# Mutating a minibinder against a Butyrivibrio thioredoxin family protein

The starting design, a 70-residue minibinder, laid its third and fourth helices against the strands and C-terminal helix of a thioredoxin family protein from Butyrivibrio sp.

Target: MENLSKEESLDALINDSVVMILQFGAVTCAPCKSIKQRIDLWSADHKNVKSRYIDIEEFPMIAEEHGIYSAPAILVFVEGRLTVRKAGYFSLDEVFMQIERYLGMLEE

Starting design: RDDFYRYFLSRRDLDDDEAFDILYRYYRYWRENGLSRREALLVYLDFRQKHGIDENDPNGRAFLDFLEAR

Binder leucines 41, 45, 64 and 67 covered a largely nonpolar patch formed by target Val78, Thr83, Tyr102, Met105 and Leu106. Around it, charged binder side chains paired with target Glu79, Arg81, Lys86, Arg101 and Glu108. Every residue numbered above 70 here belongs to the target.

All structures and mutational effects came from computation, with no experimental measurement. Each mutant was made from, and compared with, the best design up to that point, called the baseline.

## 1. R38K/L42V/R70M

Binder Arg38 formed a salt bridge with target Glu79 and touched Leu106, Leu42 lay against Glu79 and Arg81, and Arg70 paired with Glu108. Computed binding went down sharply. The mutant could not be placed reliably, so its contacts were unknown, but a shorter side chain at 42 and altered charge pairing may have loosened the rim.

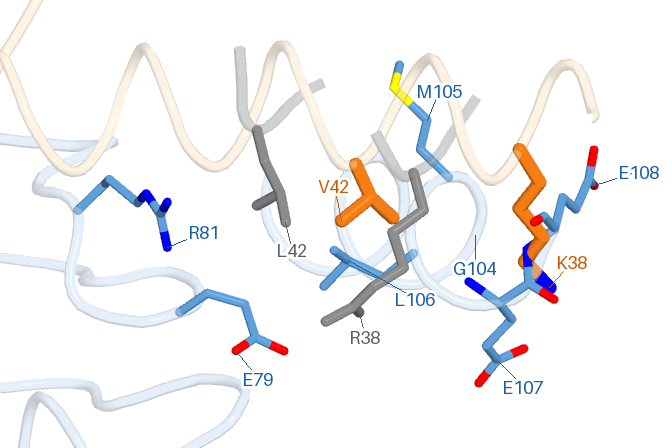
R38K/L42V overlaid on the baseline pose, with old side chains gray, new ones orange, and target residues, including Glu79, Arg81 and Leu106, blue. Here and below, any dashes link polar atoms that lie close in one sampled model; the text counts only contacts that most of the models share.

## 2. L42E/E55V/R61Y

Leu42 rested on target Glu79 and Arg81, while Arg61 only grazed Arg101. Glu55, in a binder loop, touched target Val84, hydrogen-bonded to the Arg85 backbone and paired with Lys86. The combination was computed to be unfavorable, and no dependable pose emerged. Valine cannot reproduce glutamate's polar bonds, and Glu42 may have been repelled by Glu79.

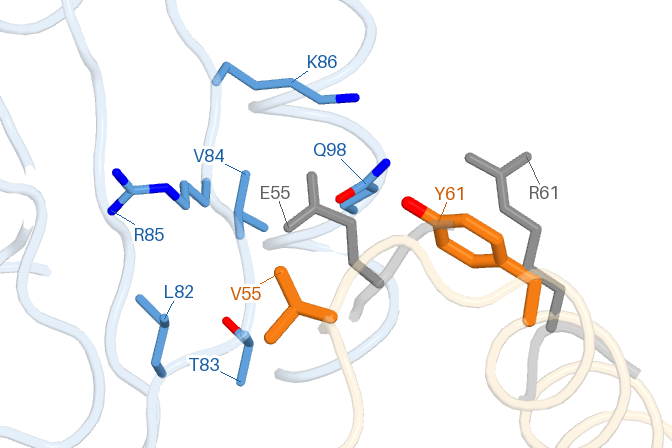
E55V/R61Y with target Val84, Arg85, Lys86 and Gln98.

## 3. E55K/D65N/E68F

All three binder acids faced positive charges: Glu55 met target Lys86, while Asp65 and Glu68 met Arg101. The modelled interaction got much weaker, leaving no trustworthy pose. A likely reason was the loss of charge complementarity, with a lysine now placed near another lysine and Arg101 deprived of its acidic partners.

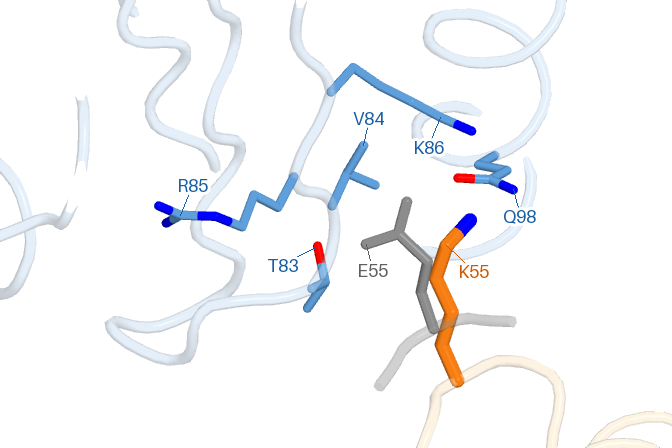
E55K beside target Val84, Arg85 and Lys86.

## 4. L42I/L45P/D46S

These helix 3 residues surrounded target Arg81, with Asp46 supplying the salt bridge and Leu45 also reaching Val78 and Thr83. The mutations were computed to be strongly unfavorable, and the binder's position became uncertain. Proline lacks the backbone hydrogen that a helix relies on, so it may have distorted the main binding helix, compounding the loss of the acid.

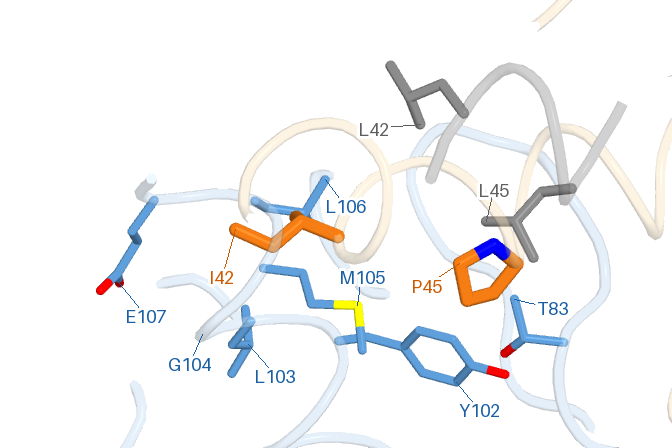
L42I/L45P superimposed on the baseline pose, with target Thr83, Tyr102 and Leu106.

## 5. R48M/L64F/E68F

Arg48 hydrogen-bonded to the backbone of target Leu82 and Thr83. Binder Leu64 and Glu68 both contacted Arg101 and Met105, and Leu64 also touched Tyr102. Computed binding went far down, with no reliable complex to inspect. The new rings may have crowded the target helix while polar bonds were being given up at 48 and 68.

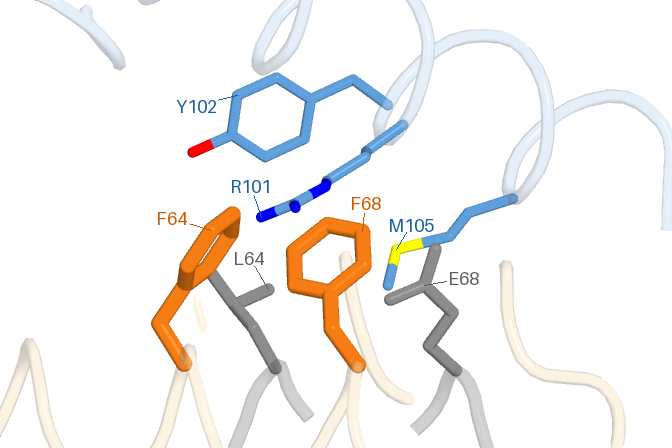
L64F/E68F with target Arg101, Tyr102 and Met105.

## 6. L41M/R61L/L64A/R70A

Leu41 and Leu64 shared target Tyr102 and Met105, Arg61 brushed Arg101, and Arg70 paired with Glu108. The modelled interaction became far weaker. No convincing pose was found, but trimming Leu64 to alanine and making position 41 more flexible could have left the nonpolar patch poorly covered.

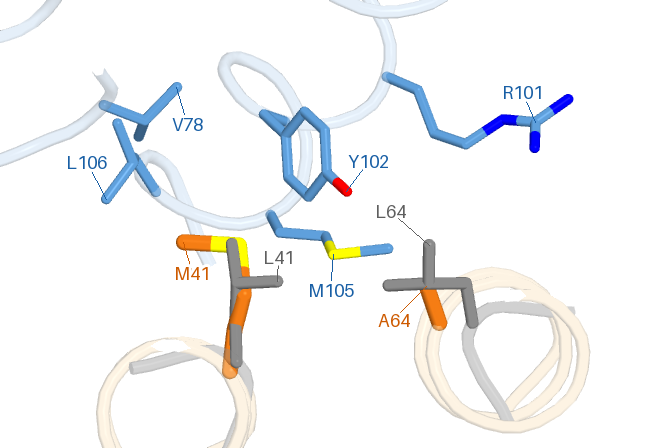
L41M/L64A near target Tyr102, Met105 and Leu106.

## 7. R38F/D46M/R48K/Q49E

On helix 3, Arg38 and Asp46 paired with target Glu79 and Arg81 respectively, Arg48 bonded to the strand backbone, and Gln49 scarcely reached Arg81. This set was computed to be highly unfavorable, and its placement was unresolved. Neither phenylalanine nor methionine can form a salt bridge, and the new Glu49 apparently did not compensate.

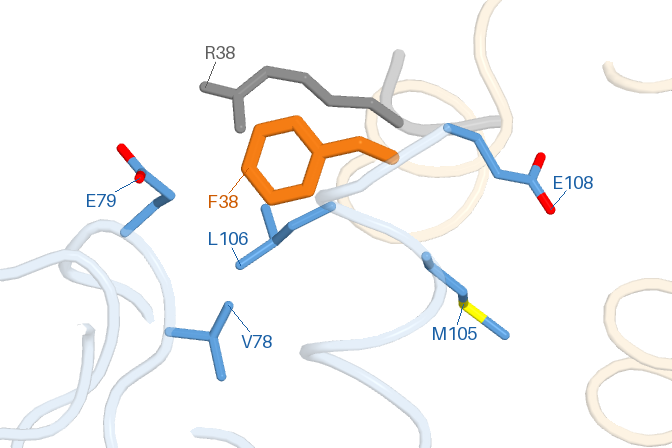
R38F beside target Glu79 and Leu106.

## 8. R37K/L45F/R48Q

Arg37 touched target Met105 and paired with Glu108. Leu45 sat among Val78, Arg81 and Thr83, and Arg48 bonded to the Leu82 and Thr83 backbone. Computed binding stayed about level, so the starting design remained the baseline.

Phe45 kept the leucine's contacts and extended to target Tyr102. However, Lys37 lacked the salt bridge, Gln48 made no lasting contact, and binder Leu64 came away from Tyr102 and Met105. Gains and losses may have cancelled.

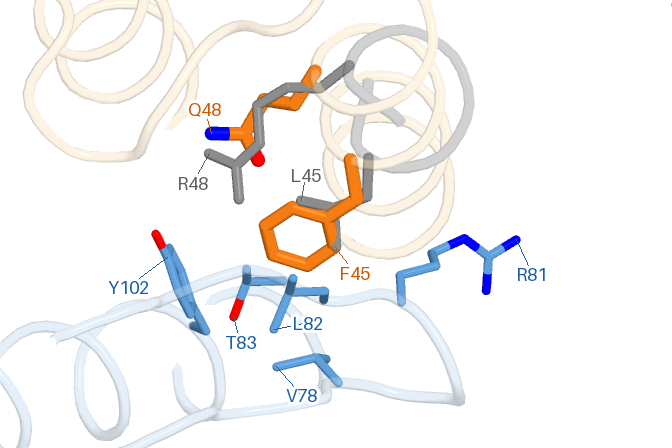
L45F/R48Q with target Val78, Leu82, Thr83 and Tyr102.

## 9. R38Y/E55N/L64Y/D65N

Arg38, Glu55 and Asp65 paired with target Glu79, Lys86 and Arg101 respectively, while Leu64 lay on Tyr102 and Met105. A large drop in computed binding followed, without a credible pose. Neutralizing charges around the rim probably hurt, and tyrosine may have been too bulky at 64.

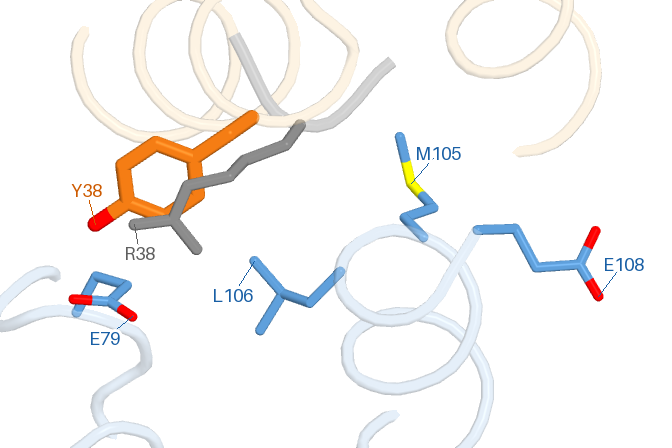
R38Y near target Glu79, Met105 and Leu106.

## 10. L45F/R61D/D65A

Leu45 contacted target Val78, Arg81 and Thr83. On helix 4, Asp65 paired with target Arg101, which Arg61 hardly touched. The modelled interaction got stronger, and this mutant became the baseline.

Phe45 again reached Tyr102, and Asp61 took over the Arg101 salt bridge from a helical turn away. Binder Leu64 traded its Tyr102 contact and backbone bond to Arg101 for packing against Arg101, while Arg37 gained a hydrogen bond to the Gly104 backbone. Fuller packing at 45 and removal of a like charge near Arg101 could both have helped.

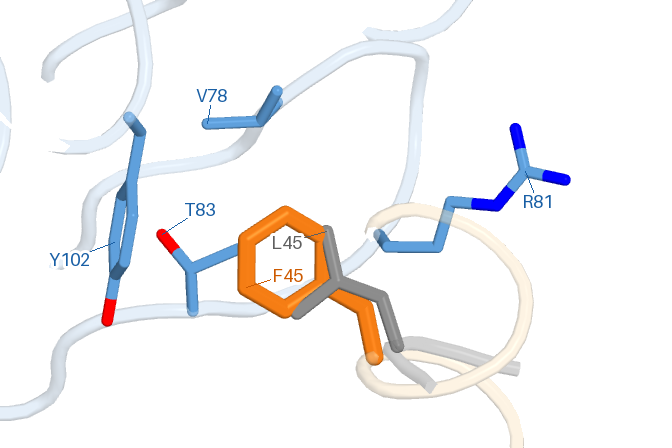
L45F among target Val78, Arg81, Thr83 and Tyr102.

## 11. I22A/R37K/N59R

Arg37 now bonded to the backbone of target Gly104 and leaned on Met105 and Glu108, whereas Ile22 and Asn59 had no stable target contact. The mutations were computed to be favorable, and all three were carried forward.

Lys37 exchanged the Gly104 bond for a salt bridge with Glu108, and Ala22 and Arg59 stayed out of contact. The bridge may have contributed, but lysine had not formed it in mutant 8, and indirect effects of the other mutations were also possible.

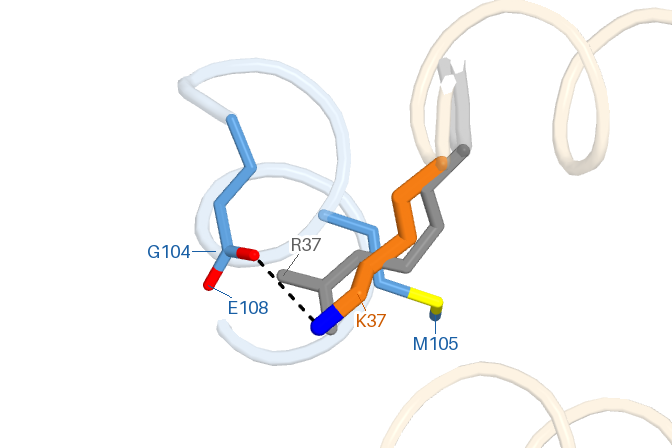
R37K with target Gly104, Met105 and Glu108.

## 12. L9M/D15T/F45K/Q49I

Of these binder residues, only Phe45 consistently touched the target, at Val78, Arg81, Thr83 and Tyr102. Computed binding fell steeply, and no pose could be trusted. The likeliest cause was Lys45, which would bring a positive charge into a largely nonpolar site beside Arg81, although it was not tested alone.

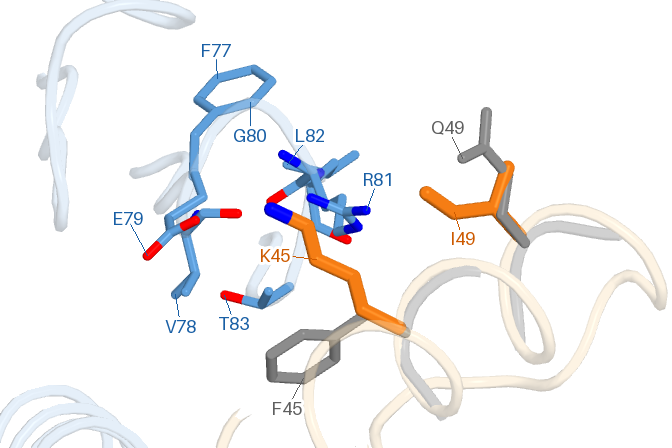
F45K/Q49I laid over the baseline pose, near target Val78, Arg81 and Thr83.

## 13. K37R/F45L/D46Y

Lys37 paired with target Glu108, Phe45 spanned from Val78 to Tyr102, and Asp46 paired with Arg81. The result was a much weaker modelled interaction.

Arg37 touched only Met105, Leu45 fell short of Tyr102, and Tyr46 lay against Arg81 without a charge to offer. Binder Arg48 shifted from Thr83 to the Leu82 backbone, and Leu42 left Arg81, although Gln49 gained a hydrogen bond to it. Lost salt bridges and thinner packing probably acted together.

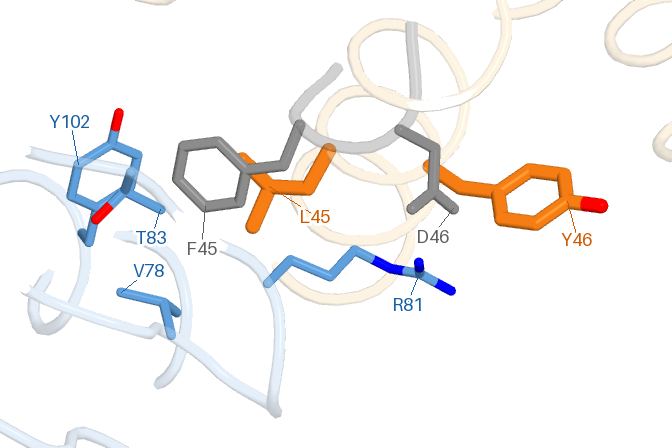
F45L/D46Y with target Val78, Arg81, Thr83 and Tyr102.

## 14. F45H/R48W/D61Q

Phe45 filled the site beside target Tyr102, Arg48 bonded to the Thr83 backbone, and Asp61 paired with Arg101. Replacing them was computed to be very unfavorable and gave no well-defined complex. Histidine may have been too polar for the site and tryptophan too large for the strand edge, while glutamine lacked the charge to match Arg101.

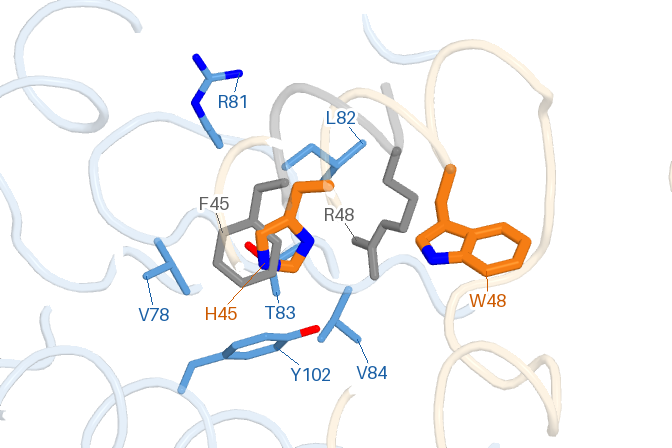
F45H/R48W near target Val78, Leu82, Thr83 and Tyr102.

## 15. D15T/Y27L/E32K/L67I

Leu67 rested on target Met105. Asp15, in a binder loop, and Tyr27 and Glu32, in helix 2, made no persistent target contact. Computed binding went up, and all four mutations entered the baseline.

Ile67 still touched Met105, the other three stayed off the interface, and a backbone hydrogen bond appeared between binder Arg38 and Met105. The mutated residues' own contacts did not explain the gain, which may have reflected a subtle reseating of the helices.

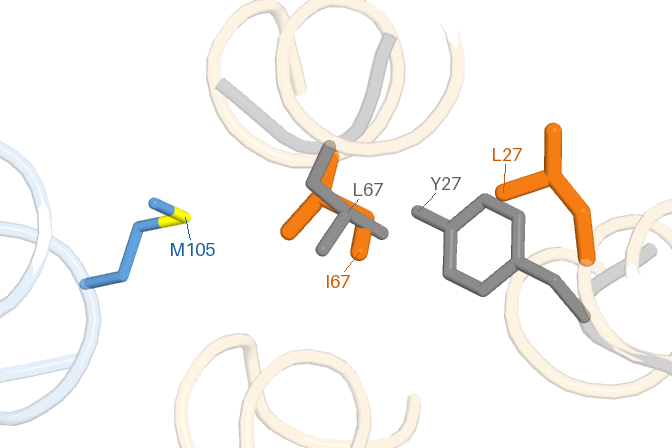
Y27L/L67I shown with target Met105.

## 16. F45Y/R48K/D61S/E68D

Phe45 nestled among target Val78, Arg81, Thr83 and Tyr102, Arg48 held the Thr83 backbone, and Asp61 and Glu68 paired with Arg101. The modelled interaction weakened greatly, and the pose was indeterminate. Mostly conservative changes may have added up: tyrosine brought a hydroxyl to a nonpolar site, lysine offered fewer hydrogen-bond donors, and Arg101 was left with only a shortened acid.

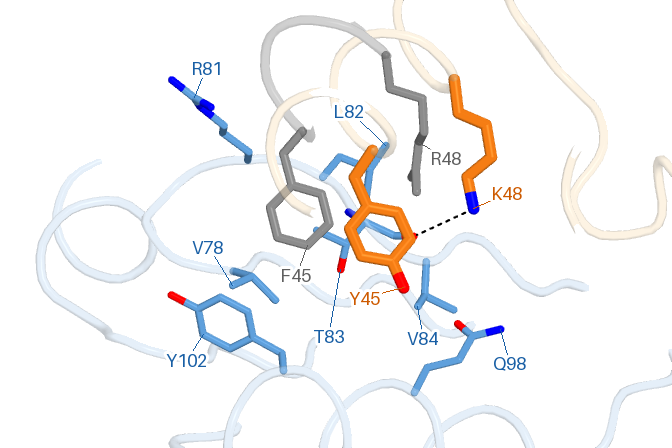
F45Y/R48K with target Val78, Arg81, Thr83 and Tyr102.

## 17. Y5F/A22D/K37R/F45L

Tyr5 and Ala22 had no regular target contact, Lys37 lay against target Met105 and Glu108, and Phe45 reached Tyr102. This mutant was computed to be unfavorable and was not kept.

Arg37 formed a salt bridge with Glu108, but Leu45 lost Tyr102, as in mutant 13. That repetition suggested that the ring mattered, although Phe5 and Asp22, both still out of contact, might have affected the binder's fold.

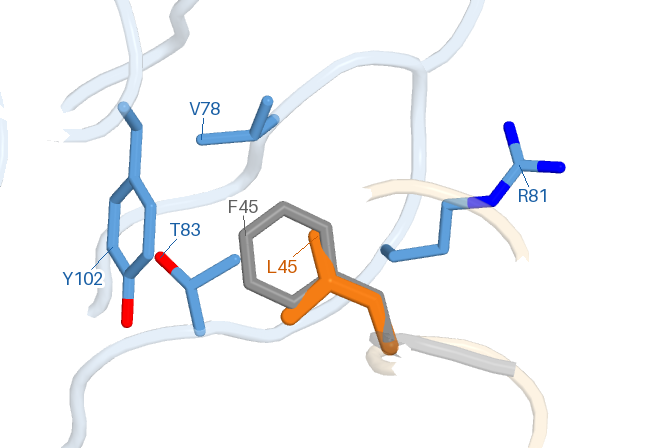
F45L beside target Val78, Arg81, Thr83 and Tyr102.

## The resulting design

Mutant 15 was the best overall, with a confidently modelled interface and far stronger predicted binding than the start. It carried L45F/R61D/D65A, I22A/R37K/N59R and D15T/Y27L/E32K/L67I.

Final design: RDDFYRYFLSRRDLTDDEAFDALYRYLRYWRKNGLSKREALLVYFDFRQKHGIDENDPRGDAFLAFIEAR

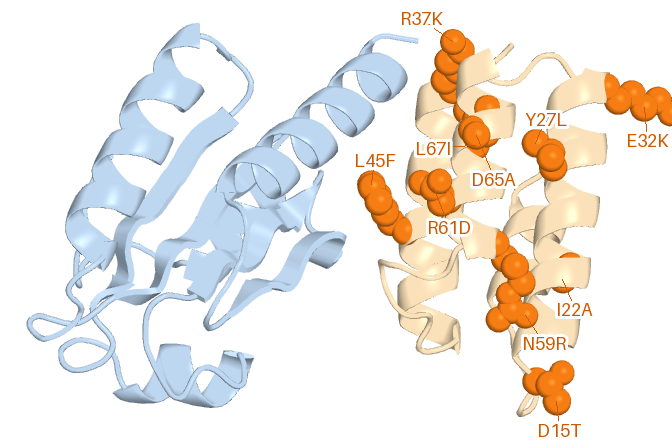
The final complex, with the target pale blue, the binder pale orange, and side chains that differ from the start as orange spheres.

## What the predictions favored

Because mutations always came in groups, preferences at single positions were inferred. The predictions favored a nonpolar center, with binder Phe45 linking the target's strands to Tyr102, Leu42 lying along Glu79 and Arg81, and aliphatic Leu41, Leu64 and Ile67 gathered around Met105.

At the rim they favored complementary charges: binder Arg38 for target Glu79, Asp46 for Arg81, Glu55 for Lys86, and acids at 61 and 68 for Arg101. Arg48 supplied a hydrogen bond to the Thr83 backbone, and Lys37 sat by Glu108, although its salt bridge came and went.

The changes to avoid, judging by computed binding, were proline or polar side chains at 45, aromatic rings at 38, 64 or 68, and removal of several rim charges without giving their target partners a replacement.